# Swapping residues in a nanobody against a DUF1130 protein

The target is a DUF1130-containing protein from Flavobacteriaceae: MHPEIFTIGYGNQRIEDIIFKLKRFGVTLLVDVRTTPFSRFNPNFRKVKLELHLMNNDIKYLFLGNELGGRPNDVSCYTDNVVDYDKVIRTEIFQEGINAVKELSTDFNIVLLCAELNPNSCHRKAMIGDYLELMGYRVKHILKDGTILNELF

The starting nanobody, numbered sequentially along its chain, is: QVQLVESGGGLVQAGGSLRLSCAASGRTLSTLGYGWFRQAPGKEREFVAAIGRSGSDTYYADSVKGRFTISRDNAKNTVYLQMNSLKPEDTAVYYCAARFTRSGLSQRSVYVYWGQGTQVTVSS

Structure prediction before any mutation:
Amino acid sequence: MHPEIFTIGYGNQRIEDIIFKLKRFGVTLLVDVRTTPFSRFNPNFRKVKLELHLMNNDIKYLFLGNELGGRPNDVSCYTDNVVDYDKVIRTEIFQEGINAVKELSTDFNIVLLCAELNPNSCHRKAMIGDYLELMGYRVKHILKDGTILNELF
Amino acid sequence: QVQLVESGGGLVQAGGSLRLSCAASGRTLSTLGYGWFRQAPGKEREFVAAIGRSGSDTYYADSVKGRFTISRDNAKNTVYLQMNSLKPEDTAVYYCAARFTRSGLSQRSVYVYWGQGTQVTVSS
Repeated sequence: MHPEIFTIGYGNQRIEDIIFKLKRFGVTLLVDVRTTPFSRFNPNFRKVKLELHLMNNDIKYLFLGNELGGRPNDVSCYTDNVVDYDKVIRTEIFQEGINAVKELSTDFNIVLLCAELNPNSCHRKAMIGDYLELMGYRVKHILKDGTILNELF
Repeated sequence: QVQLVESGGGLVQAGGSLRLSCAASGRTLSTLGYGWFRQAPGKEREFVAAIGRSGSDTYYADSVKGRFTISRDNAKNTVYLQMNSLKPEDTAVYYCAARFTRSGLSQRSVYVYWGQGTQVTVSS
């Protein structure tokens, strides 16, 4: 039986709203899966500021965007210039990122972070979360209202 | 959980040498990559050296290249930093850190496990 893994997308939320949800779910490690950990319109989610906010709230930060980002550098991961998740999941670099998440889930309560609000439109679910579920992990997508995708309570 | 404990710090005169050790305990230690970072008073924590899980892939900050050598002994679960030709500007708390992946190894944000640090003071 594998630990739970959370995901969250910040969208237009305030950093305080995100931290409140992370603490509510007992998250101890935030894994940033953005290819580019930058936000033009939400500066508190730029890598350096995000790290500081998390540290001040006793949540560790880890960057895995090189391994688990939605826009990989390897052109072989694309079909007709569109990222092809079936190709991405076969790469050694993606598998390194997945192995890191697996190993860390035994030590930490993990959330995977990206920018997109809706998990159904984001690589955090379609590429990473769905893959982890096939491997027997319970993946819980935290929504803007603080509920979990497809959970009634 | 992986724990890292640094030792070997101390006071040394400029031009001298020190060898730092980082004892790792926990699970999956041989599959981790390791790095050394340092932090002087009032400064940001900066990259010093990194070593891959095999021990053959080593990387150094320009400021220490040629003077410092990182190594590992997987049988002892220990990482070393041999520091030669020490300068006053090498004075800092030195931290051992561990990572799972091979990319971004000079960035502190890819390291998840950290030791508490050991003080190195180089007097002129």

Every structure here, and every gain, loss or tie in binding, is computed rather than measured.

## R102→L

Is predicted binding diminished by R102→L in the binder's CDR3? Yes, it is. Arginine forms salt bridges with target E92 and E96, whereas leucine only grazes target E67 and E96. This acidic patch appears to favor a positive charge. The starting design remains the parent, the best design so far, on which each trial builds.

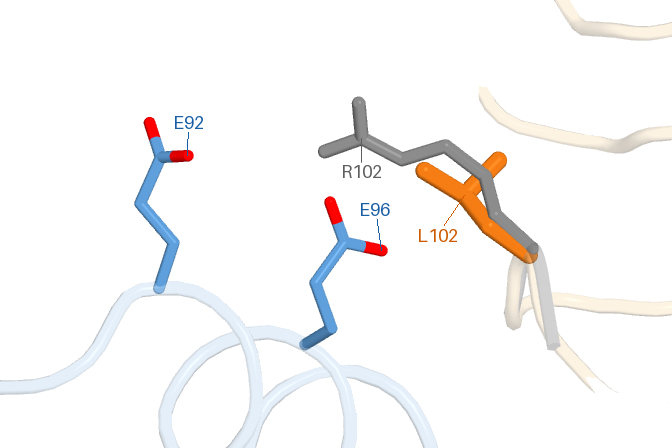
R102→L beside target E92 and E96, with the old side chain gray, the new one orange and target residues blue. In every panel, a dashed line is a polar contact in that particular model; the text goes by what most predictions agree on, which may be fewer bonds.

## S30→I

Does the S30→I variant bind less well than the parent? No, it is predicted to bind about as well. Neither residue at this CDR1 position keeps steady contact with the target, and the serine stays.

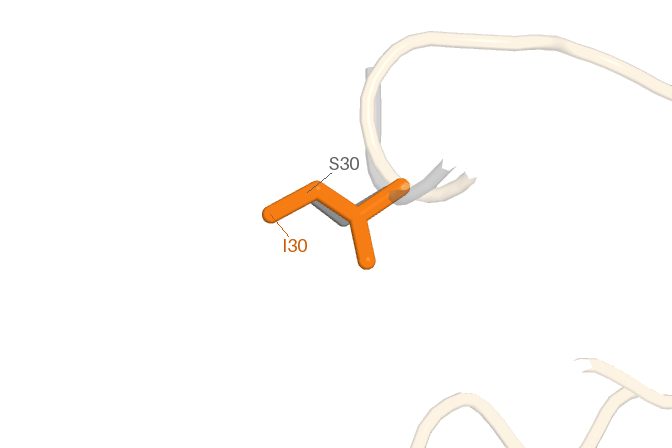
S30→I, with no target residue near enough to draw.

## Q107→W

Would Q107→W improve our binder? No, it is a large predicted setback. The CDR3 glutamine hydrogen-bonds to target K47, while the tryptophan variant cannot be placed reliably on the target. The bulky ring may fit poorly, though that is only an inference. We keep the parent.

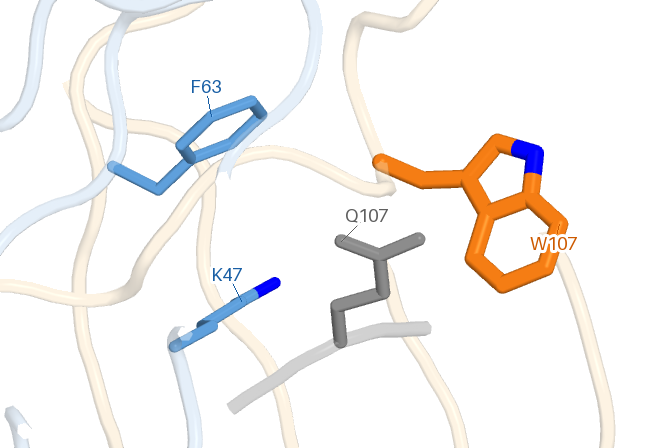
Q107→W laid onto the parent's pose, near target K47 and F63.

## Y111→D

What happens to affinity with Y111→D? Predicted affinity falls steeply, and the swap is dropped. The CDR3 tyrosine only brushes target L62, yet the variant has no dependable binding arrangement. So faint a contact does not explain the loss; perhaps the ring supports the loop's shape.

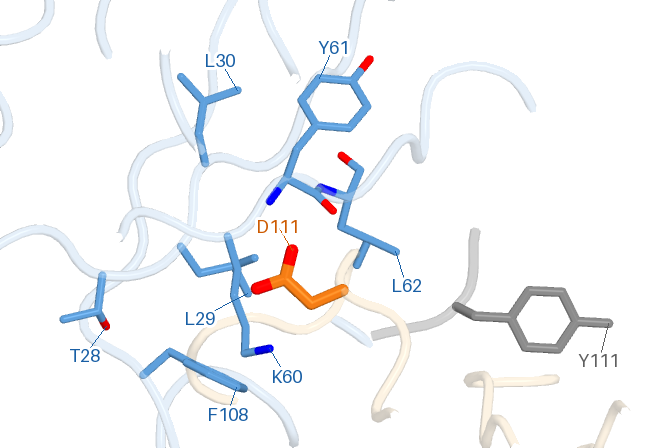
Y111→D, with target residues including L29, Y61, L62 and F108.

## S109→A

Does the S109→A variant gain or lose affinity? Neither; computed affinity is about unchanged, so the parent stands. Alanine gives up this CDR3 serine's hydrogen bond to target K47, but still rests against target Y61 and keeps the backbone-to-backbone hydrogen bond with target F63. The hydroxyl seems dispensable.

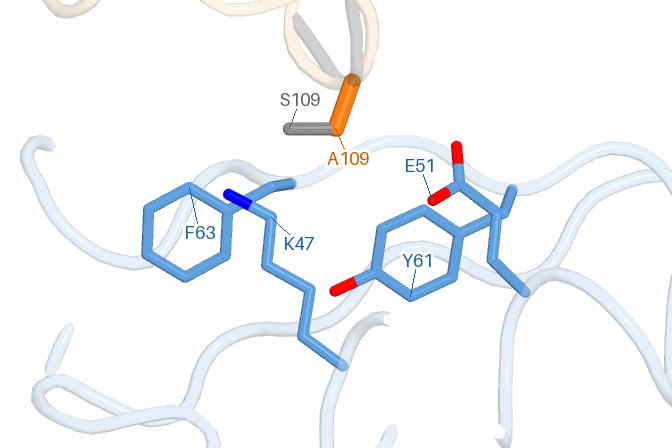
S109→A near target K47, E51, Y61 and F63.

## S109→L

Is binding diminished in the S109→L variant? No, it is predicted to stay level. Leucine preserves the contacts with target Y61 and F63, and replaces the hydrogen bond to K47 with packing against K47 and E51. Elsewhere, binder Q1 gains a backbone hydrogen bond to target D107, and binder T28 meets target E103. The extra contacts bring no clear benefit, and we retain serine.

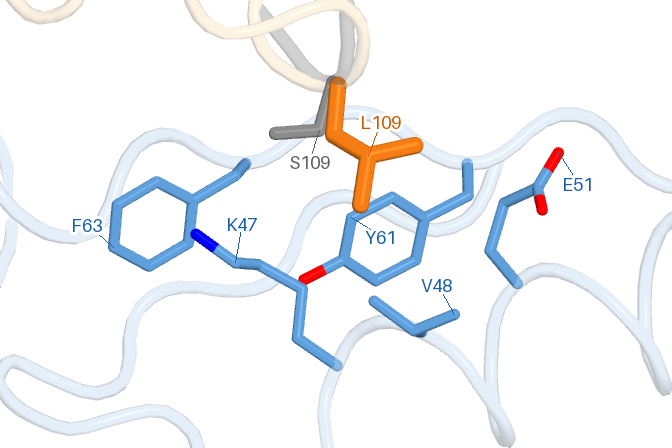
S109→L near target K47, V48, E51, Y61 and F63.

## S103→L

Does the S103→L variant bind less well than the parent? No, it is predicted to bind better, and it becomes the parent. This CDR3 serine hydrogen-bonds to target N66 and E67. Leucine loses those bonds but stays against N66 and reaches target I93. Next door, binder R102 gains packing with target I93 and E96 and a backbone hydrogen bond to E96. Covering the hydrophobic I93 plausibly outweighs polar bonds that water could also supply.

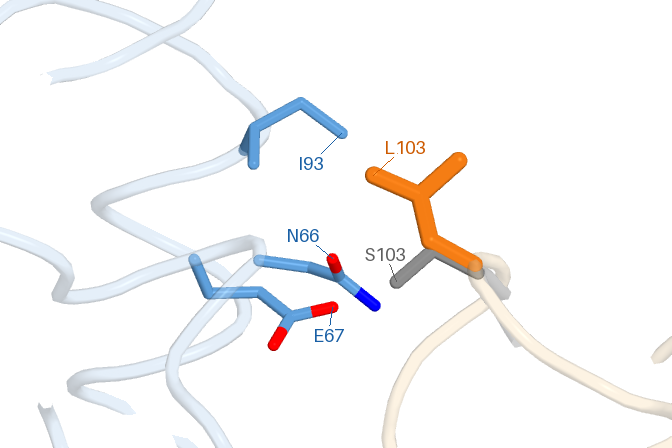
S103→L beside target N66, E67 and I93.

## T101→H/L103→W

Would T101→H/L103→W be an improvement? No, the prediction is a severe setback, and both swaps are discarded. In the parent, T101 nestles against target E67 and E96, and L103 against N66 and I93. The variant has no trustworthy pose. Two larger rings may crowd this stretch of CDR3, but we cannot blame either alone.

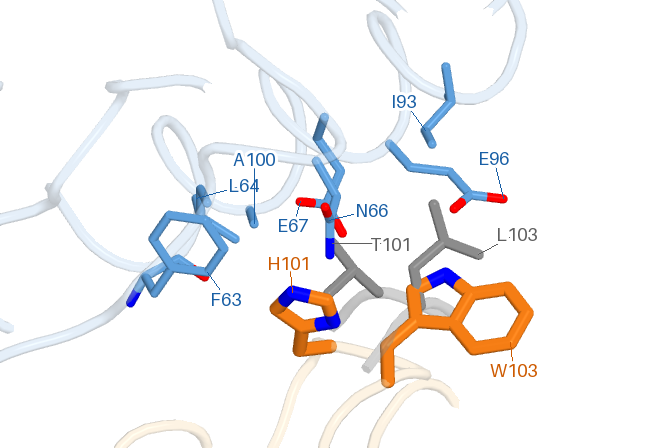
T101→H/L103→W among target residues including N66, E67, I93 and E96.

## S56→G/R99→K/V110→T/V112→I

What happens to affinity when S56→G/R99→K/V110→T/V112→I is introduced? Predicted affinity rises, and all four swaps carry forward. Binder positions 56 in CDR2 and 99 in CDR3 make no lasting target contact before or after, and position 110 skims target L62 and F63 either way.

At binder position 112, isoleucine keeps valine's contacts with target L62 and L104 and trades F108 for L29. Meanwhile, binder Y113 stops leaning on target L104 and F108. Isoleucine may fill this hydrophobic patch better, but the trial isolates no single swap.

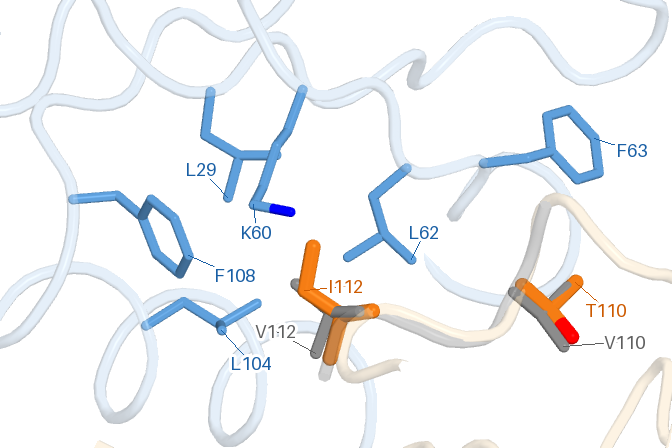
V110→T/V112→I near target L29, K60, L62, F63, L104 and F108.

## R27→Y/Y113→L

Can you tell whether R27→Y/Y113→L gains or loses affinity? It loses a great deal of predicted affinity, so the parent stays. R27 in CDR1 forms salt bridges with target E103 and D107 and hydrogen bonds with T106 and the E103 backbone. Y113 in CDR3 hydrogen-bonds to target D107.

Neither replacement holds a steady contact. Binder Q1 also loses its backbone bond to target D107, and binder I112 leaves target L29. Removing polar partners from this acidic helix is a likely cause, though each swap's share is unknown.

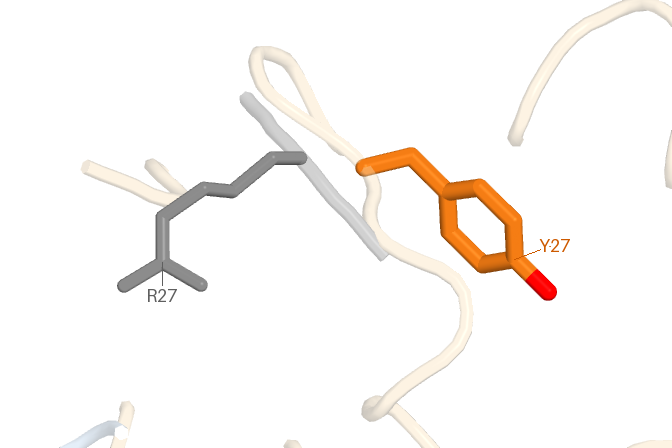
R27→Y, with the parent laid onto the new pose and no target residue close enough to draw.

## T101→S

Is binding diminished by T101→S? Yes, predicted binding weakens, and threonine is kept. Serine retains the hydrogen bond and packing with target E67 but loses touch with target E96. Binder R102 also loses its contact with target I93 and its backbone bond to E96. Threonine's extra methyl group may help seat this part of the loop.

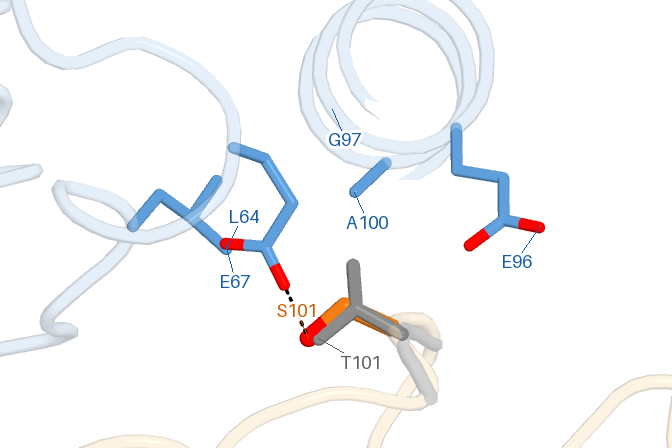
T101→S among target L64, E67, E96, G97 and A100.

## S109→Y

Does the S109→Y variant bind less well than the parent? No, modelled binding is much the same, and the parent is unchanged. Like leucine, tyrosine lies against target K47, E51 and Y61, losing the hydrogen bond to K47 but keeping the backbone bond with F63. Binder Q1 loses its backbone bond to target D107. Position 109 seems to accommodate very different side chains.

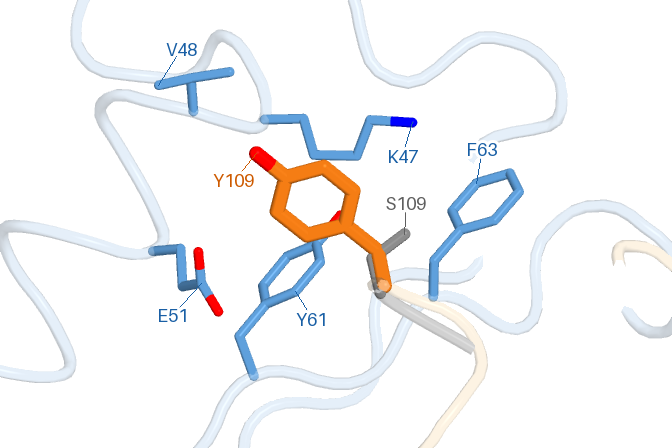
S109→Y near target K47, V48, E51, Y61 and F63.

## S109→G/Y113→L

Would trading the parent for S109→G/Y113→L help? No, it is a major predicted setback, and we leave it behind. The parent's S109 engages target K47, Y61 and F63, and its Y113 bonds to target D107, but the variant's placement is too uncertain to read contacts from. Glycine might loosen the backbone that pairs with F63. However, Y113→L now appears in two heavy losses, and neither swap has been tested alone.

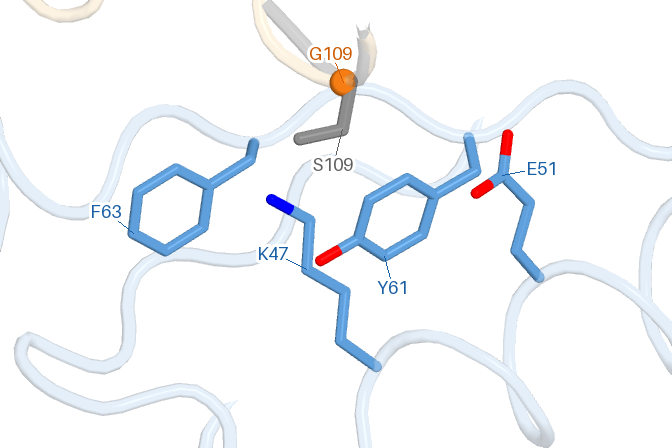
S109→G near target K47, E51, Y61 and F63.

## F100→L/Q107→D

What happens to affinity with F100→L/Q107→D in CDR3? Computed affinity rises, giving us a new parent. Leucine covers the same target residues as phenylalanine: A100, E103 and L104. The parent's Q107 by now only brushes target F63 and N66, whereas aspartate forms a salt bridge with target K47.

Binder L32 also gains contact with target E96, while binder R27 loses its bond to the backbone of target E103. The new charge pair is an appealing explanation, but the two swaps cannot be separated.

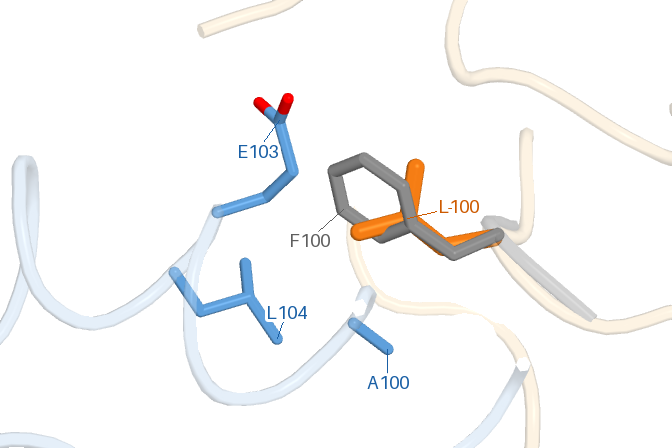
F100→L beside target A100, E103 and L104.

## L32→G/R102→N

Does L32→G/R102→N gain or lose affinity? It loses predicted affinity and is set aside. Glycine removes the CDR1 leucine's contact with target E96. Asparagine merely grazes E96, giving up arginine's salt bridges to target E92 and E96, its backbone bond and its packing with I93.

Binder R53 picks up a salt bridge to target E96 and binder I112 reaches target F108, while binder Q1 loses its backbone bond to target D107. The result fits the earlier loss with R102→L, though glycine may contribute.

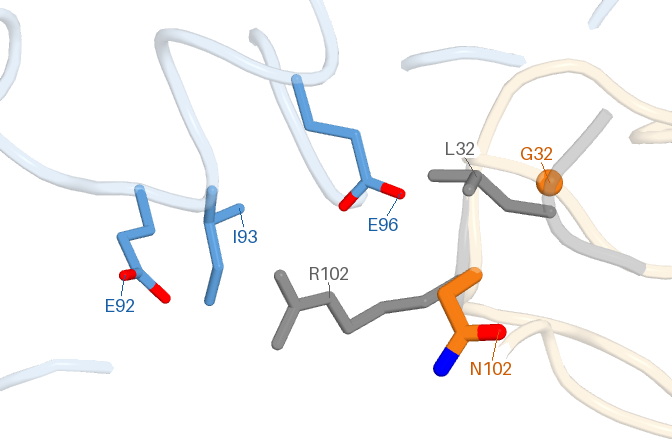
L32→G/R102→N near target E92, I93 and E96.

## S30→H

Is binding diminished in the S30→H variant? No, it is predicted to hold steady. In this parent, S30 touches target E103. Histidine keeps that contact and adds a hydrogen bond to it without a clear gain, so serine stays.

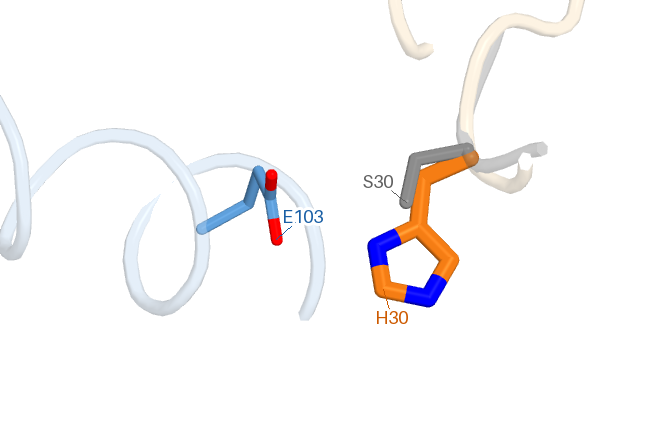
S30→H beside target E103.

## What this target wants from a binder

The best design carries S56→G/R99→K/F100→L/S103→L/Q107→D/V110→T/V112→I. It is predicted to bind far better than the start, with a confidently modelled interface.

Its sequence is: QVQLVESGGGLVQAGGSLRLSCAASGRTLSTLGYGWFRQAPGKEREFVAAIGRSGGDTYYADSVKGRFTISRDNAKNTVYLQMNSLKPEDTAVYYCAAKLTRLGLSDRSTYIYWGQGTQVTVSS

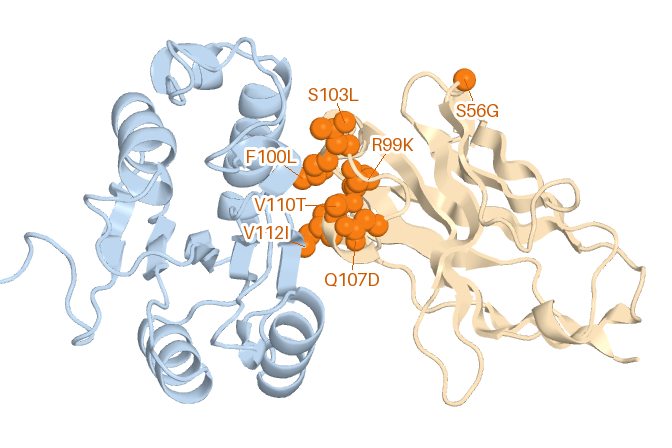
The final complex, with the target pale blue, the binder pale orange and side chains that differ from the start as orange spheres.

The predictions favor complementary charges around hydrophobic contacts, mostly from CDR3. Binder R27 pairs with target E103 and D107, R102 with target E92 and E96, and the untested R108 with target E51. The binder's own D107 meets target K47.

Aliphatic side chains suit the nonpolar patches: binder L103 against target I93, L100 against target A100 and L104, and I112 against target L29, L62 and L104. Of these, only L103 shows its benefit in isolation. Binder position 101 prefers threonine to serine, while 109 keeps its backbone bond with serine, alanine, leucine or tyrosine.

The predictions argue against removing the binder's R102, or placing tryptophan at 107 or aspartate at 111. They also disfavor large rings at 101 and 103 together, and Y113→L combined with either R27→Y or S109→G.